# Shaping a minibinder for a Bacteroidales LicD-family protein

The target is a LicD/FKTN/FKRP nucleotidyltransferase domain-containing protein from Bacteroidales. Its binding site is mostly helical, with aromatic and aliphatic side chains lying among lysines and arginines.

Target sequence: MDIPQIKDKNRISLEETREMQRIILGILEAIDKVCRKHNLQYFMIAGTMLGAVRHHGFIPWDDDADVALPRHDYEVLLAHANEWLPEEYELVDYEKDSHYPYQFARIQDKRTTYILRRSFNFLGGIPVDVFPIDGMTENQLARKYHYMRYNFVNKLLYYSQRDPYKHGKGISCLFYKTLQKILSPQKIHRVLTKIQSEYSYSDSKLAADHDNRPERGILPKEVYGTPTPIMFEGVELMGVAQPDAYLSYCYGNYMEMPKEIPPQNFRYMDMKSPYKDYKGSVSMKKQ

The starting minibinder, 91 residues long: MRKPSPKARLLLALFLKQMEKMAKIMKKKMRRRRRGDDDDDDDDDDDDLEDLEDMLEFMNFFKKFNFSDLSEEDLEALFSLDEVLEFVAAF

A model of the two together, with the target as the first chain:
Amino acid sequence: MDIPQIKDKNRISLEETREMQRIILGILEAIDKVCRKHNLQYFMIAGTMLGAVRHHGFIPWDDDADVALPRHDYEVLLAHANEWLPEEYELVDYEKDSHYPYQFARIQDKRTTYILRRSFNFLGGIPVDVFPIDGMTENQLARKYHYMRYNFVNKLLYYSQRDPYKHGKGISCLFYKTLQKILSPQKIHRVLTKIQSEYSYSDSKLAADHDNRPERGILPKEVYGTPTPIMFEGVELMGVAQPDAYLSYCYGNYMEMPKEIPPQNFRYMDMKSPYKDYKGSVSMKKQ
Amino acid sequence: MRKPSPKARLLLALFLKQMEKMAKIMKKKMRRRRRGDDDDDDDDDDDDLEDLEDMLEFMNFFKKFNFSDLSEEDLEALFSLDEVLEFVAAF
């Protein structure tokens, strides 16, 4: 297989990437076991689903994995994952850690250290991203109104988490520090969840992934369908019912290899050291 | 859809007014620097311009929102009166 041009000098080697992928696979297997045991529906999505179809496993340079669950199953997993998962793994979300920046959850390996490429004050382990899937209305005007509200509040979340030191200690630093005293990311996350959940997955013909633009994130619910077994790295995991339709919505001509690979999603990673032992700075400006 | 409370409307109006004052002050500082500028290509000038543009982007984003689109409960969850008044007093 031809690997696209690699431009990032600080990228870990493909051998190290492969070791990281084995850790990620362990998390995926734990998710699968928990979901099967507790009758939760989940799907590999995005680049993970693409990898399953095109590579029968991870895309060679991938440093992440993504799964999604319909909203109800997602909320059940959020509520019980730390009870159900093996002790080496934990679920984190914006309710469980006030420093956690994302609207979606992560299940991470506590035995590792993983620092986000973006400058958030959050420290964790190597993760699998866990997304909700919501229902969506077929009414075009109602949908436009839904996304106007979602996009506004989601951009407000960005400003509530924007690094005050982005341009040094100037006036914007004071402005964003003061602004962030009145904009609580946790409150904004809760409003976003309320907006996202407006249309019931079970009652809708359309499914929505709010982490994508509507053009790619809204698709017929039967494309996800009932979780469908697919081999991934030699193990049976769950994929979407219509992989070709799903991947065509997301990527277009998805069997074509990209010309350039994306930047790696982390700026520091240690597969052998628990994140709770990490002594360095998580903020780029403190470094 | 219920109207936003008078309290929520007042909070947002005060917030926007204070931001406009800050943007005008920063614009005045930028124009004064350019008029009195020597031939120094200081990165500090570029940082100040990016600061102003970043704040203006936020203001423009915030002004575009029709606050009747959110429920009164959601607006009050996002914007506390005491916290907004503290923000206004800080600037």

Every structure and outcome here is computed, and none has been confirmed by experiment. Each design is compared with the baseline, the best one so far. All changes are in the binder, and residues numbered above 100 belong to the target.

## 1. What does L70→I + L78→R do?

The binder's L70, in a loop, touches the target's R149, while L78 in helix 3 rests against L156, I188 and V191. The design is predicted to bind worse, so the start remains the baseline. The model cannot place it reliably. A charged arginine probably suits that hydrophobic patch poorly, though either change could be responsible.

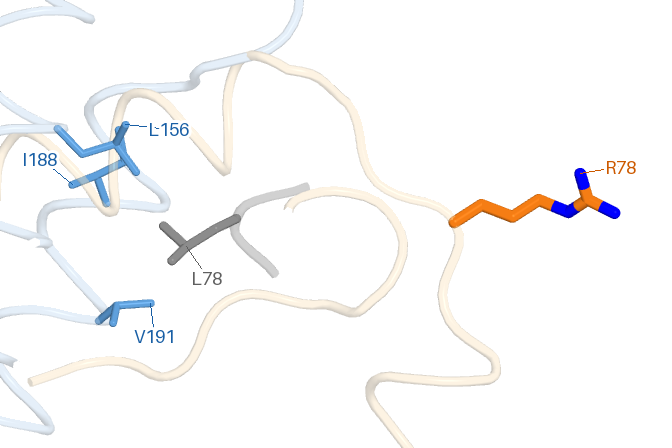
L78→R overlaid on the earlier pose, with the old side chain gray, the new one orange and target residues L156, I188 and V191 blue. These views use one predicted model apiece and draw its polar contacts as dashes; only those that persist from model to model count as bonds in the text.

## 2. How does F61→K + F62→H fare?

Both helix 2 phenylalanines touch the target's F152, and F61 also reaches K155, L156 and Y159. Predicted binding is reduced, and the pair is dropped. No dependable binding arrangement emerges. The new lysine may be repelled by K155, but its effect cannot be separated from the histidine's.

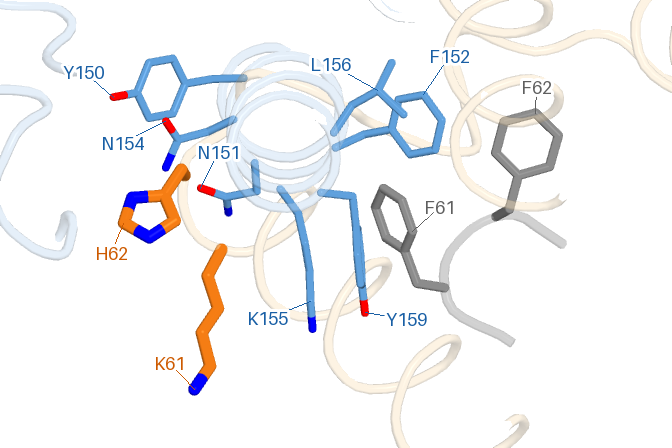
F61→K + F62→H overlaid on the earlier pose, near target residues including F152, K155, L156 and Y159.

## 3. What happens with L78→I?

This change swaps the leucine facing the target's L156, I188 and V191 for its isomer. The modelled interaction gets much stronger, and this design becomes the baseline. I78 keeps I188 and V191 and trades L156 for V153. Isoleucine is similarly hydrophobic but branches closer to the backbone, a shape that seems to fit this patch better.

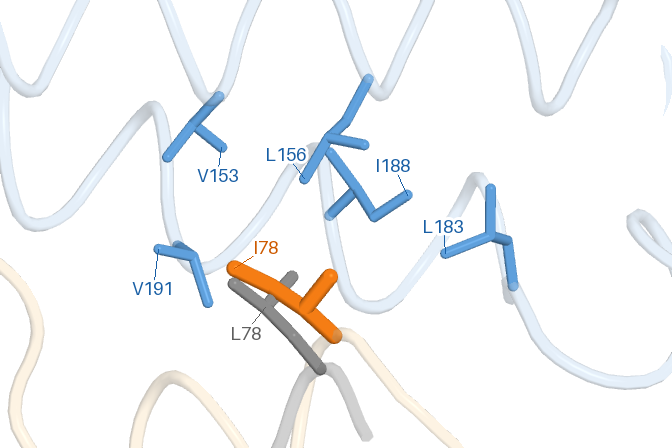
L78→I among target residues V153, L156, L183, I188 and V191.

## 4. What about I78→F?

An aromatic ring replaces the isoleucine nestled against the target's V153, I188 and V191. The design is far less likely to bind, by the model, so I78 stays. The binder's placement becomes uncertain. Hydrophobicity alone appears insufficient here, and the ring is probably too bulky.

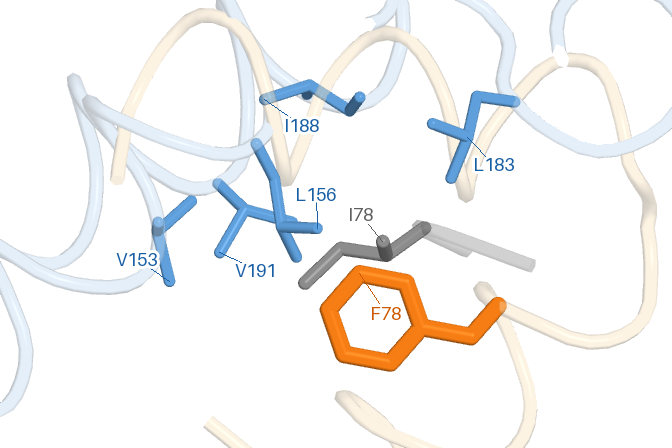
I78→F overlaid on the earlier pose, with target residues V153, L156, L183, I188 and V191.

## 5. What comes of F87→L?

In the baseline, F87 of helix 4 leans on the target's T178. The change is expected to reduce affinity and is not kept. L87 still touches T178, but the binder's F79 loses contact with I182. The larger ring may help hold this end of the binder in position.

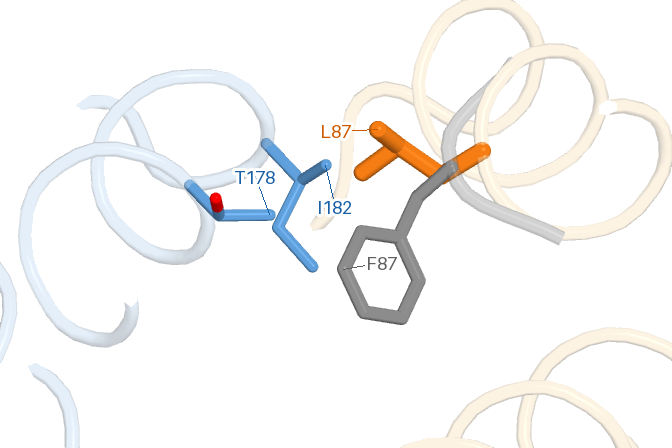
F87→L beside target residues T178 and I182.

## 6. How does F15→Y + D69→Y play out?

F15 in helix 1 touches the target's L179 and I182, and the loop residue D69 touches Y145 and R149. The modelled interaction gets weaker, and the baseline stands.

Both tyrosines keep the old partners. Y15 adds a hydrogen bond to T178, and Y69 reaches M148. Elsewhere, the binder's F67 and L70 meet F152, but D51 loses a hydrogen bond to the I171 backbone, D54 leaves Y176, and F79 leaves I182. Accommodating the tyrosines may cost more than their contacts return, though neither can be singled out.

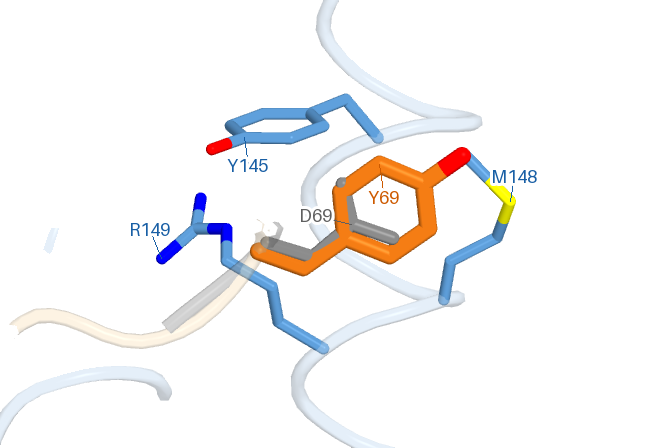
D69→Y with target residues Y145, M148 and R149.

## 7. What does D74→N do?

D74 in helix 3 touches the target's V191 and forms a salt bridge with K194. Predicted binding is sharply reduced, so the aspartate stays. The model no longer settles on a trustworthy complex. Asparagine is nearly the same size but neutral, which points to the lost charge pairing as the cause.

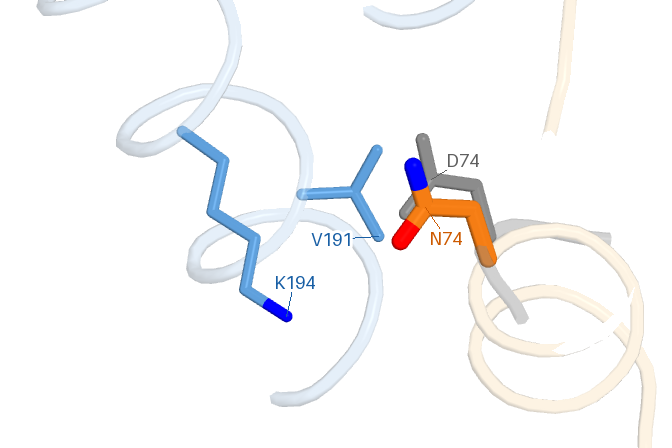
D74→N beside target residues V191 and K194.

## 8. What happens with D69→M + S80→N?

Both positions lie in loops. D69 touches the target's Y145 and R149, while S80 touches I182 and shares a backbone-to-backbone hydrogen bond with it. This design is predicted to bind better and becomes the baseline.

M69 keeps both partners, adds M148 and hydrogen-bonds to Y145 through its own backbone. Nearby, the binder's F67 and L70 gain contact with F152. N80 does what serine did. A flexible, nonpolar methionine plausibly suits the surface around Y145 and M148, but the gain belongs to the pair.

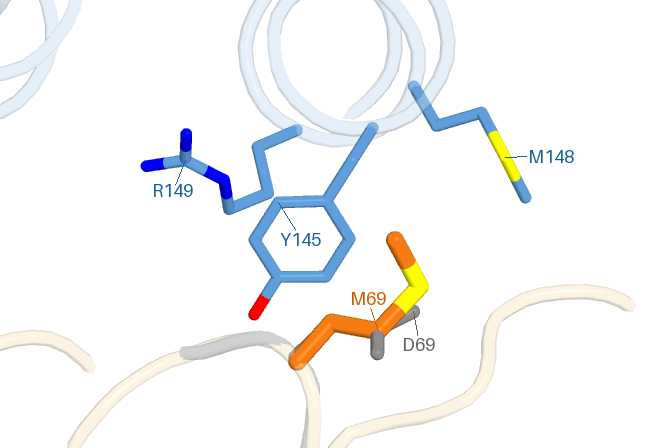
D69→M with target residues Y145, M148 and R149.

## 9. How does M55→Q + M59→I fare?

In helix 2, M55 lies against the target's I171, S172 and F175, while M59 has no lasting target contact. Predicted binding is essentially unchanged, and the baseline stays. Q55 retains only F175, and I59 finds no steady partner. The methionine's other contacts may matter little, or their loss may be offset elsewhere.

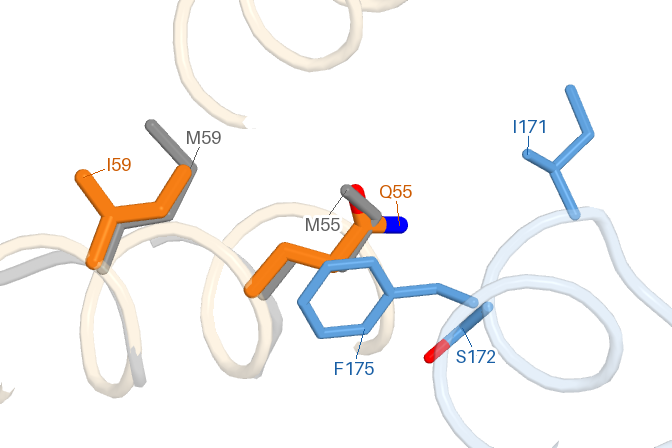
M55→Q + M59→I with target residues I171, S172 and F175.

## 10. What comes of F79→R?

The loop residue F79 sits against the target's L156, I182 and L183. The design is predicted to bind far worse and is discarded. It has no reliable modelled position on the target. Arginine likely removes hydrophobic packing while bringing a charge to side chains that cannot stabilize it.

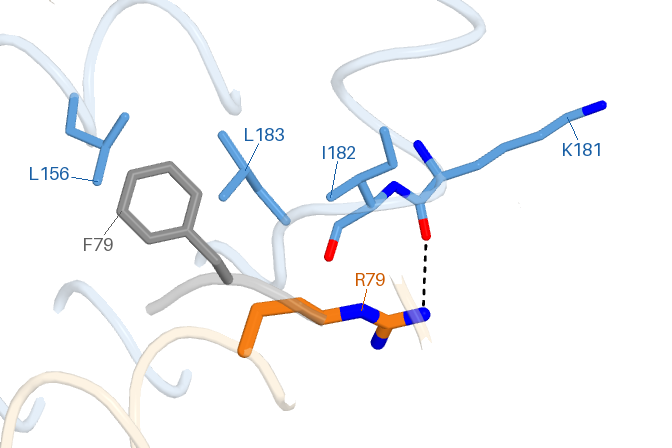
F79→R with target residues L156, K181, I182 and L183.

## 11. What about M55→Q + V84→M?

M55 touches the target's I171, S172 and F175, and V84 in helix 4 touches I182. The design is less likely to bind, by the model, and neither change is kept.

Q55 holds S172 and F175, and M84 still meets I182. Along helix 2, D51 gains a salt bridge with R162 while E50 loses its hydrogen bond to H167. Since Q55 is tolerated in design 9, the longer side chain at 84 is the likelier cause, although it is not tested alone.

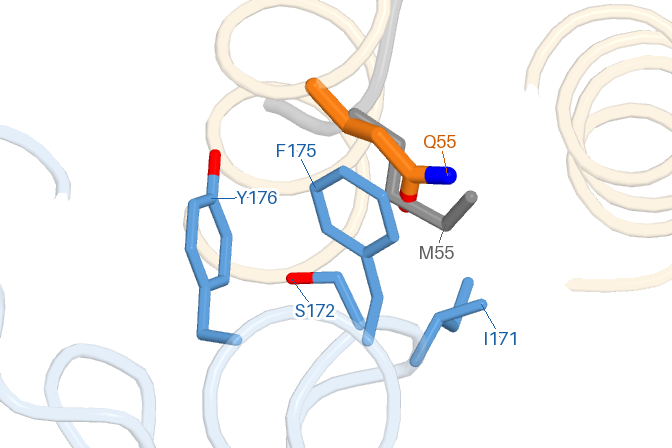
M55→Q with target residues I171, S172, F175 and Y176.

## 12. What does D48→L do?

D48 in helix 2 makes no consistent contact with the target. The modelled interaction stays about as strong, and the baseline is retained. L48 does not engage the target either, which probably explains why such different chemistry matters so little.

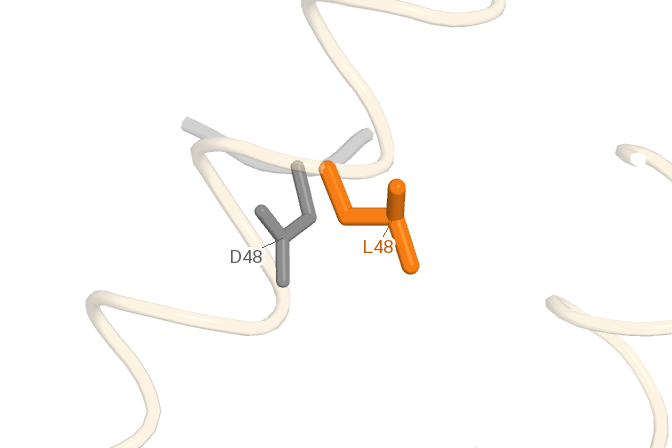
D48→L, with no target residue close enough to draw.

## 13. How does F62→Y + F67→Y play out?

F62 in helix 2 only grazes the target's F152, while the loop residue F67 rests on it. Expected affinity is about the same, so both phenylalanines stay. Neither tyrosine holds a steady target contact, but the binder's E57 gains a hydrogen bond to Y159. Gains and losses may roughly cancel.

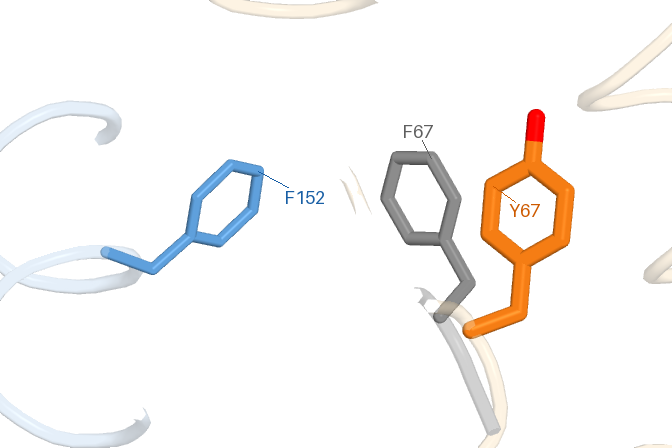
F67→Y beside target residue F152.

## 14. What happens with P6→K?

P6, in helix 1, has no regular partner on the target. The design is predicted to bind about as well as the baseline and is not adopted. K6 finds no partner either, suggesting that this position lies outside the interface.

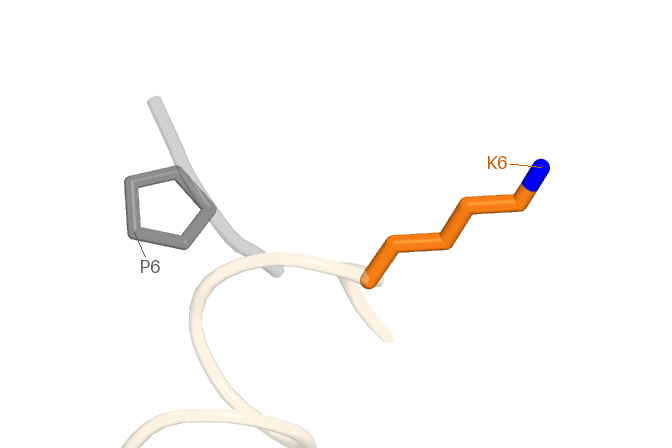
P6→K, with the old binder overlaid on the new pose and no target residue close enough to draw.

## 15. What comes of M59→I + F61→E?

In helix 2, M59 lacks a steady target contact, while F61 touches F152, K155, L156 and Y159. Predicted binding is improved, and this design becomes the baseline.

I59 stays out of steady contact, and E61 touches only K155. Elsewhere, the binder's M22, I25 and D47 gain contacts with F175, I171 and H167, respectively, while D51 loses hydrogen bonds to the target's backbone. Glutamate may complement the positive K155, although no salt bridge is modelled. That would fit design 2, which puts lysine here. Still, I59 could contribute, since neither change is tested alone.

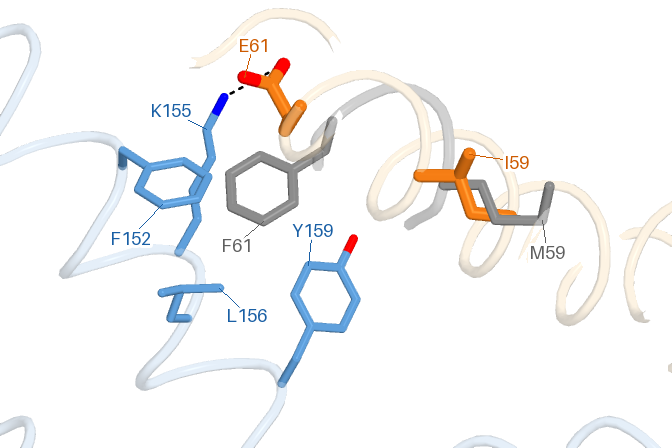
M59→I + F61→E with target residues F152, K155, L156 and Y159.

## What does this target want from a binder?

The best overall is design 15, which carries M59→I + F61→E + D69→M + L78→I + S80→N. It is predicted to bind far better than the start, with a confidently modelled interface.

Its sequence: MRKPSPKARLLLALFLKQMEKMAKIMKKKMRRRRRGDDDDDDDDDDDDLEDLEDMLEFINEFKKFNFSMLSEEDLEAIFNLDEVLEFVAAF

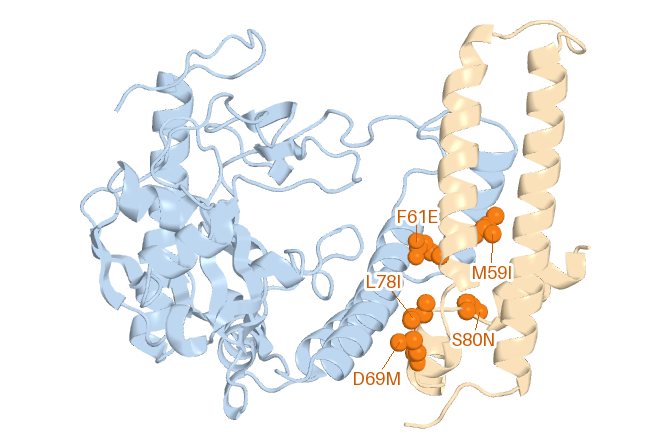
The final complex, with the target pale blue, the binder pale orange and side chains that differ from the start as orange spheres.

The predictions most clearly favor three features in and just after the binder's helix 3: a negative charge at 74 for the target's K194, isoleucine at 78 for V153, I188 and V191, and a hydrophobic phenylalanine at 79 for L156 and L183. They also prefer phenylalanine to leucine at 87. With less certainty, because the changes come in pairs, they favor methionine at 69 and glutamate at 61.

In the final model, the binder's F15, M19 and F58 cover the target's F175 and L179, while the acidic E50, D51 and D54 engage R162 and H167. None of these is changed on its own.

The predictions argue against neutralizing 74, putting a bulky ring at 78 or placing arginine in the hydrophobic patch, and more tentatively against lysine at 61. The changes tried away from the target, at 6 and 48, offer no predicted gain.